# A minibinder for urease accessory protein UreE

The target is UreE from Acidobacteriota: MEMFRTLVKTDALAVENRMVAVRYFELRTLRGARRYSAEILLGPGDRIILDDDSVTNLEARTTCLVPATLHSRMLARAVAAA

The starting binder is: SEETRKLIRDSKILKPMISLLKIILSKKVSEKKKKKAKKLLKVFIENIEFHKVRKELKKLFKKGDFKKLLKVVEKNLKKAEQ

A model of the two together, with the target as the first chain:
């Protein structure tokens, strides 16, 4: 139990006809170090955890990476079906 | 170390890049799909946290050297998963 986790923000990103929930957490160690994480719920059993020193950086990264990840998976499926 | 942590976090970005690069390099994929794969690849490159890796990948992307880009991505993913 070396980490204290606090929810600091929630967001929802619209990608194609989907809403993707994102939860942002502040992580504090017992040494007082402060880090942030984003939990991205892409689907049942399908989530990504991202870490960063700044919630602003996490927001920028999730805004770019969530759509890119979903579109990449869609493209890979389309190529495989051909 | 801090650089090792960055590389481990980058592994979640490096994996989808392999699929995109295989699409770009395929002889059987349309130019429309290759163009979309290149746009998505650029987003992942810009979000690589480890500066030295990001800089090298951006250089190779500008050159259009996608074969070497794939080799560099595979090399760094292997390091992250060691």
């Amino acid at each position: 139990m070396e980490m204290f986790r606090t929810l600091v923000k929630t967001d929802a990103l619209a990608v194609e006809n989907r809403m993707v929930a994102v939860r942002y957490f502040e992580l504090r160690t017992l040494r007082g170090a402060r880090r942030y994480s984003a939990e991205i719920l892409l689907g049942p059993g399908d989530r990504i955890i991202l870490d960063d020193d700044s919630v602003t950086n996490l927001e920028a990264r999730t805004t770019c990476l969530v759509p890119a990840t979903l579109h990449s998976r869609m493209l890979a499926r389309a190529v495989a079906a051909a | 170390s801090e650089e090792t942590r960055k590389l481990i976090r980058d592994s979640k970005i490096l994996k989808p890049m392999i699929s995109l690069l295989k699409i770009i390099l395929s002889k059987k994929v349309s130019e429309k799909k290759k163009k979309k794969a290149k746009k998505l690849l650029k987003v992942f490159i810009e979000n690589i946290e480890f500066h030295k890796v990001r800089k090298e990948l951006k250089k190779l992307f500008k050159k259009g050297d996608f074969k070497k880009l794939l080799k560099v991505v595979e090399k760094n993913l292997k390091k992250a998963e060691q």

Every structure and outcome here is computed, and none is measured.

## The edges of the interface

What does aspartate in place of Lys33, in the binder's second helix, do?

Prediction: Computed binding holds level, so the starting design remains the baseline. Aspartate keeps lysine's contact with target Leu75 and adds target Val79, which binder Ile23 lets go.

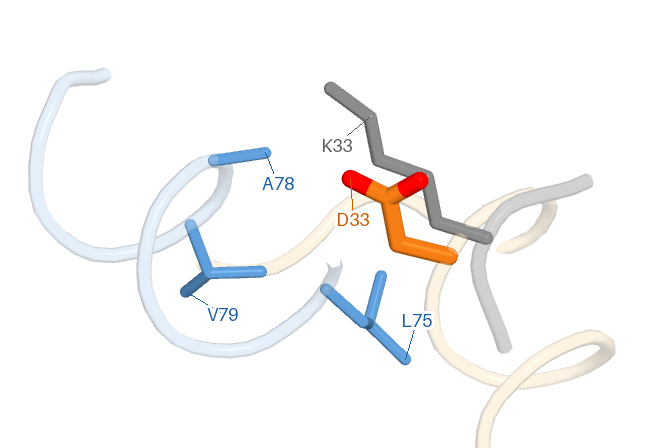
Aspartate (orange) in place of Lys33 (gray), with target Leu75, Ala78 and Val79 in blue. Each close-up shows one of several predicted models, with close polar atoms joined by dashes; only those that persist from model to model count as bonds in the text.

What about arginine in place of Lys33?

Prediction: The design ranks about the same, and lysine stays. Arginine reaches target Ala78 as well as Leu75, to no evident benefit.

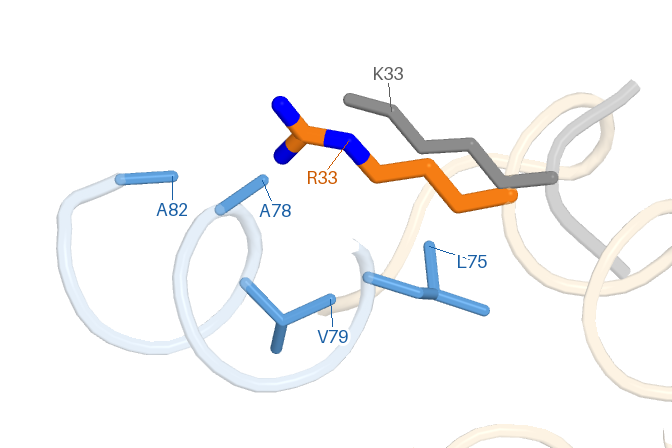
Arginine in place of Lys33, with target Leu75, Ala78 and Val79.

How does glutamine in place of Glu2, in the first helix, fare?

Prediction: Computed binding is essentially unchanged, and the baseline stands. A salt bridge to target Arg35 disappears along with a likely repulsion from target Asp53, so the effects may cancel.

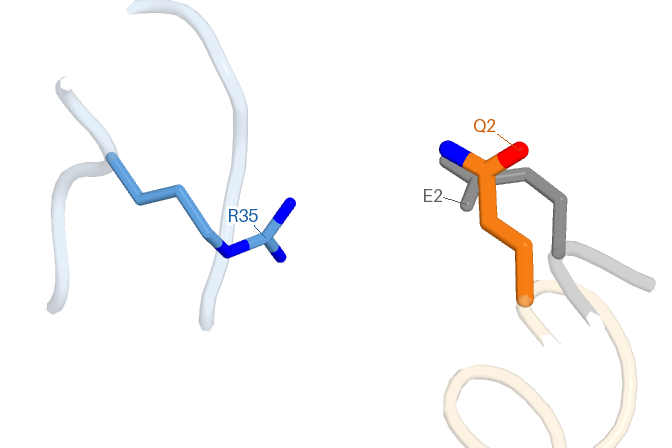
Glutamine in place of Glu2, with target Arg35.

## Along the target's helical face

What follows from asparagine in place of Ala37 and tyrosine in place of Phe44, both in the second helix?

Prediction: The pair is predicted to destabilize the complex greatly and is dropped. In the baseline, Ala37 grazes target Leu75 and Phe44 rests on target Leu65 and Ala68. Polar groups may suit these nonpolar surroundings poorly, but the variant cannot be placed reliably, and neither replacement can be blamed alone.

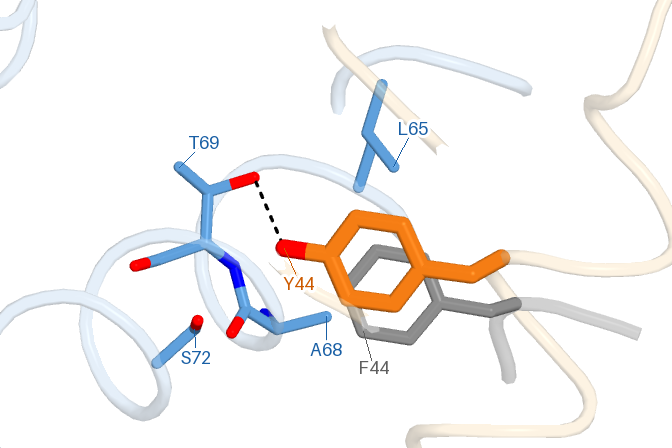
Tyrosine in place of Phe44, with target Leu65, Ala68, Thr69 and Ser72.

Does asparagine in place of Lys33 change anything?

Prediction: The ranking hardly moves, and lysine remains. Asparagine touches target Leu75 and Val79, while binder Lys12 gains a salt bridge to target Asp51. Charge at position 33 appears to matter little.

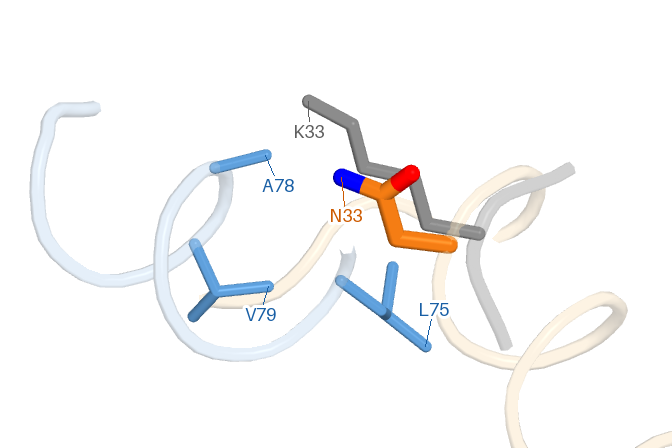
Asparagine in place of Lys33, with target Leu75 and Val79.

What if a round puts lysine in place of Arg9 in the first helix and tyrosine in place of Asn47 in the second?

Prediction: Computed binding stays about level, and neither is kept. Lys9 still touches target Asp51 and pairs with target Asp52. Tyr47 covers target Arg61 and Cys64 in addition to Leu65, and binder Arg5 and Lys12 gain salt bridges. These added contacts leave the flat result unexplained.

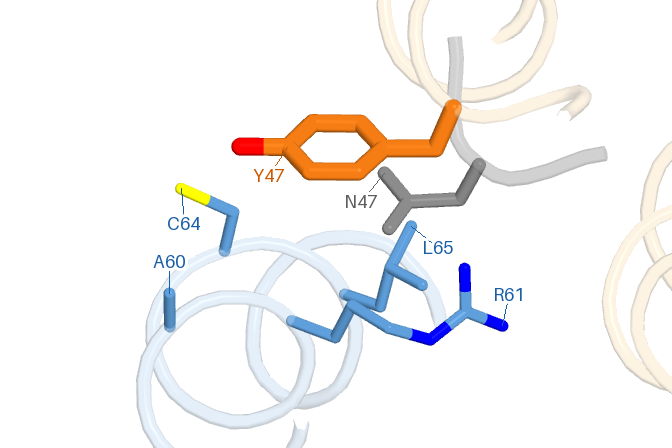
Tyrosine in place of Asn47, with target Arg61, Cys64 and Leu65.

And glutamine in place of Phe44, on its own?

Prediction: Computed binding goes down sharply, so phenylalanine stays. Glutamine hydrogen-bonds to target Ser72 but gives up the ring's packing against target Leu65 and Ala68. That bond and new contacts elsewhere apparently cannot make up for uncovering a hydrophobic patch.

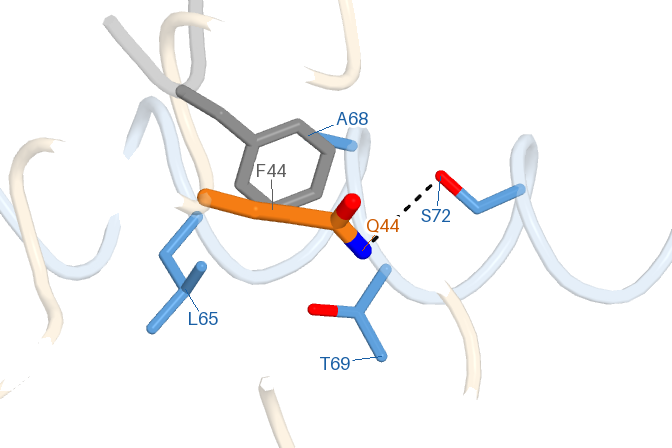
Glutamine in place of Phe44, with target Leu65, Ala68 and Ser72.

How do tryptophan in place of Ile23, in the first helix, and histidine in place of Asn47 fare together?

Prediction: The design ranks far lower and is set aside. Trp23 adds target Ala76 to Leu75 and Val79. His47 keeps target Leu65, adds Cys64 and Arg61, and hydrogen-bonds to the latter's backbone. Contacts also shift elsewhere, with binder Ile13 leaving target Leu65. The extra bulk may disturb the fit, though the contacts give no clear cause.

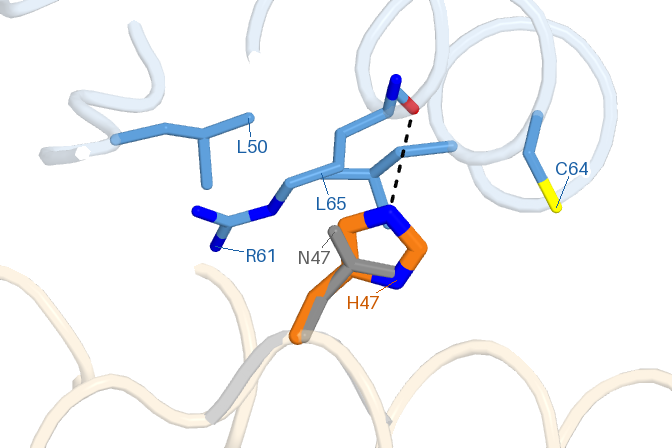
Histidine in place of Asn47, with the old binder laid onto the new pose beside target Arg61, Cys64 and Leu65.

What happens with tyrosine in place of Leu40, in the second helix?

Prediction: This replacement is predicted to stabilize the complex greatly, and it enters the baseline. Tyrosine keeps leucine's contacts with target Ala68, His71 and Ser72 and takes over target Leu75 from binder Lys36. Binder Val43 now meets target Leu65 as binder Ile13 leaves it, and binder Asn47 hydrogen-bonds to target Arg61. The gain may reflect a better seating of the whole helix as much as the ring's own reach.

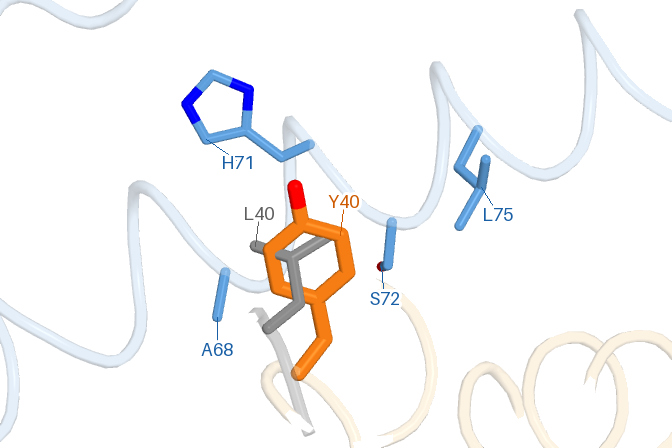
Tyrosine in place of Leu40, with target Ala68, His71, Ser72 and Leu75.

In the first helix, what comes of leucine in place of Pro16 together with asparagine in place of Leu20?

Prediction: Computed binding goes up, and both join Tyr40 in the baseline. Pro16 only brushes target Ser72, whereas Leu16 rests against target Thr69. Asn20 turns leucine's packing against target Ser72 into a hydrogen bond, and binder Lys12 gains target Ile48 and a salt bridge to target Asp46. Removing proline may steady the helix, and an amide suits a serine hydroxyl, but this round cannot divide the credit.

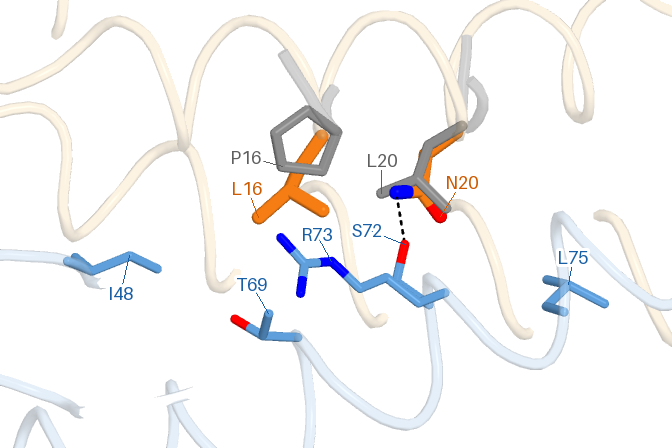
Leucine in place of Pro16 and asparagine in place of Leu20, with target Thr69 and Ser72.

What about glutamine in place of the neighboring Ser19?

Prediction: It ranks alongside the baseline and is not kept. Despite its length, glutamine only skims target Ala76, just as serine does.

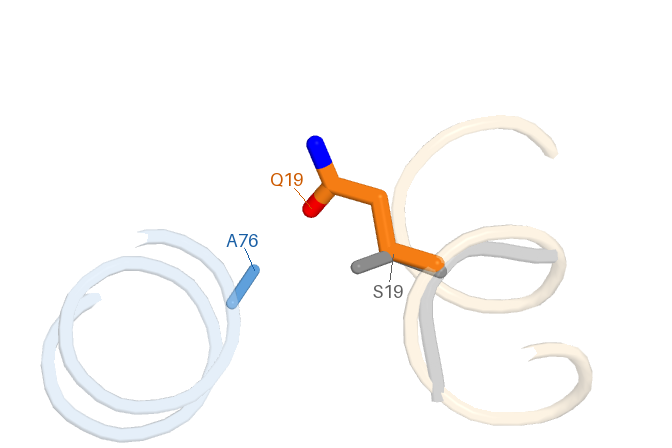
Glutamine in place of Ser19, with target Ala76.

How does aspartate in place of Lys33 behave on this baseline?

Prediction: Computed binding is again steady, and lysine stays. Either side chain lies against target Leu75, which has no charge to favor one over the other.

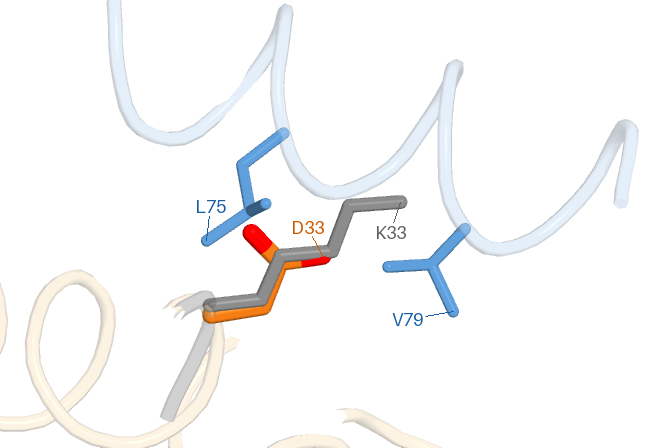
Aspartate in place of Lys33, with target Leu75 and Val79.

What is the effect of glutamine in place of Tyr40?

Prediction: It is predicted to destabilize the complex severely, so tyrosine remains. Glutamine keeps target Ala68 and His71, even hydrogen-bonding to the histidine, but loses target Ser72 and Leu75. Binder Ile23, Lys33 and Val43 also lose packing. A polar amide seems a poor substitute for nonpolar surface here.

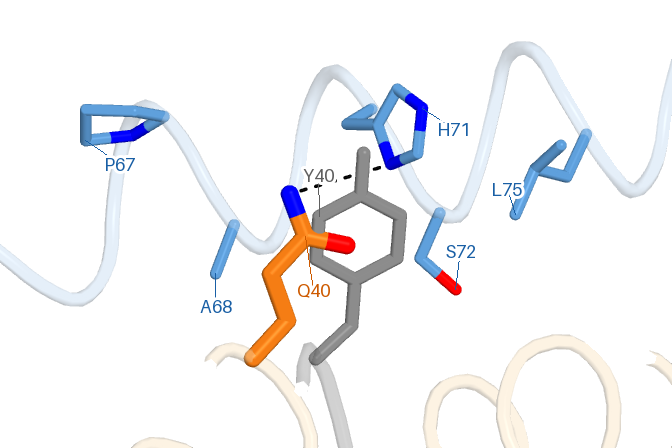
Glutamine in place of Tyr40, with target Ala68, His71, Ser72 and Leu75.

## Beside the target's strand

Does glutamine in place of Arg5, early in the first helix, make a difference?

Prediction: The ranking is much the same, and the baseline stands. Neither side chain makes lasting contact with the target. Binder Arg9 loses its salt bridge to target Asp51 at no apparent cost.

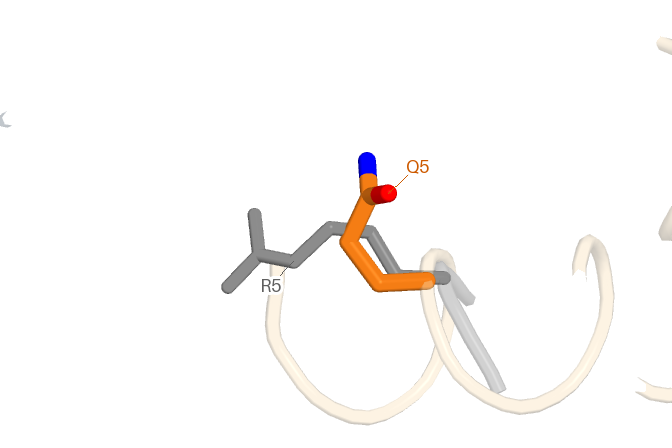
Glutamine in place of Arg5, with no target residue near enough to draw.

One turn along, what does threonine in place of Arg9 do?

Prediction: Computed binding scarcely changes, and arginine stays. Threonine exchanges the salt bridge to target Asp51 for a hydrogen bond to the backbone of target Ile49. Binder Arg5 pairs with that aspartate instead, which may compensate.

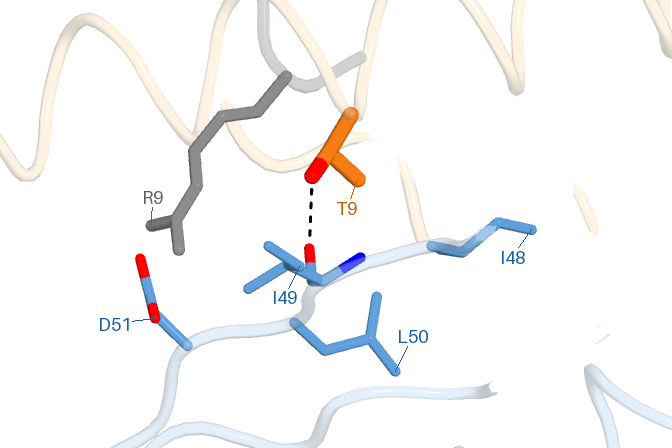
Threonine in place of Arg9, with target Ile49 and Asp51.

And arginine in place of Lys12, on the same helix?

Prediction: The two designs rank about equally, so lysine is retained. Arginine preserves the salt bridge to target Asp46 and the contact with target Ile48, adding a hydrogen bond to the backbone of target Gly45. Either long, positive side chain seems to serve.

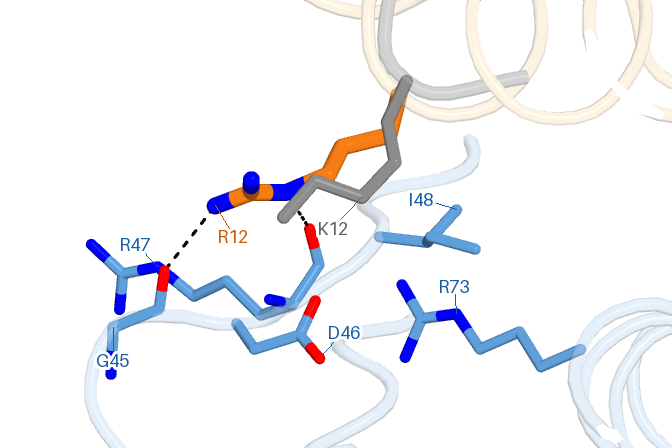
Arginine in place of Lys12, with target Gly45, Asp46 and Ile48.

## The middle of the helical face

What happens with valine in place of Tyr40?

Prediction: Computed binding stays about the same, and the baseline keeps tyrosine. Valine touches only target Ala68, giving up His71, Ser72 and Leu75. Set beside glutamine, this suggests that nonpolar character matters more than size on this baseline. The contacts do not explain why valine matches tyrosine when leucine falls so far short, although that comparison precedes the replacements at positions 16 and 20.

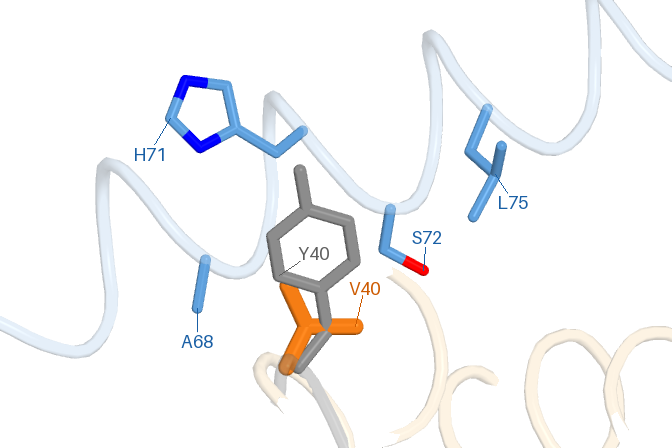
Valine in place of Tyr40, with target Ala68, His71, Ser72 and Leu75.

## The whole interface

The best design carries Leu16, Asn20 and Tyr40 and ranks far higher than the start: SEETRKLIRDSKILKLMISNLKIILSKKVSEKKKKKAKKYLKVFIENIEFHKVRKELKKLFKKGDFKKLLKVVEKNLKKAEQ

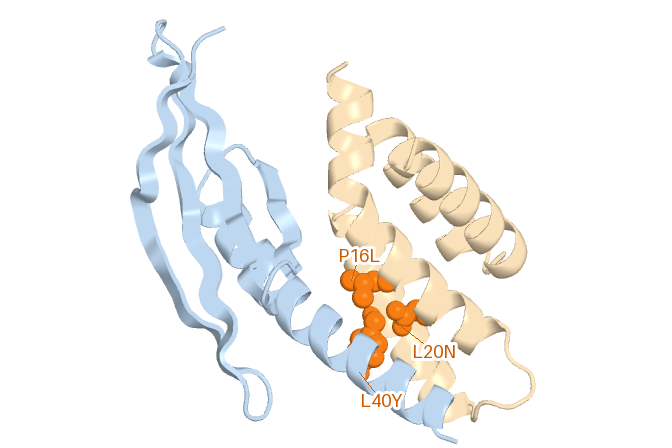
The final complex, with the target pale blue, the binder pale orange and the replaced side chains as orange spheres.

What does this target want from a binder? The predictions favor a largely hydrophobic surface against its helical face. Binder Phe44 and Val43 cover target Leu65 and Ala68, Tyr40 stretches from target Ala68 to Leu75, and binder Ile23 and Val29 meet target Val79. Tyrosine at position 40 brings the largest predicted gain, although valine does about as well in the final setting. Leu16 and Asn20 are favored as a pair, offering packing to target Thr69 and a hydrogen bond to target Ser72.

Around this core, the predictions are tolerant. Binder position 12 accepts lysine or arginine opposite target Asp46, and the replacements tried at positions 2, 5, 9, 19 and 33 change little. The predictions argue against glutamine at 40 or 44, against Asn37 combined with Tyr44, and against Trp23 combined with His47. At positions 40 and 44, they favor keeping nonpolar packing over trading it for a hydrogen bond.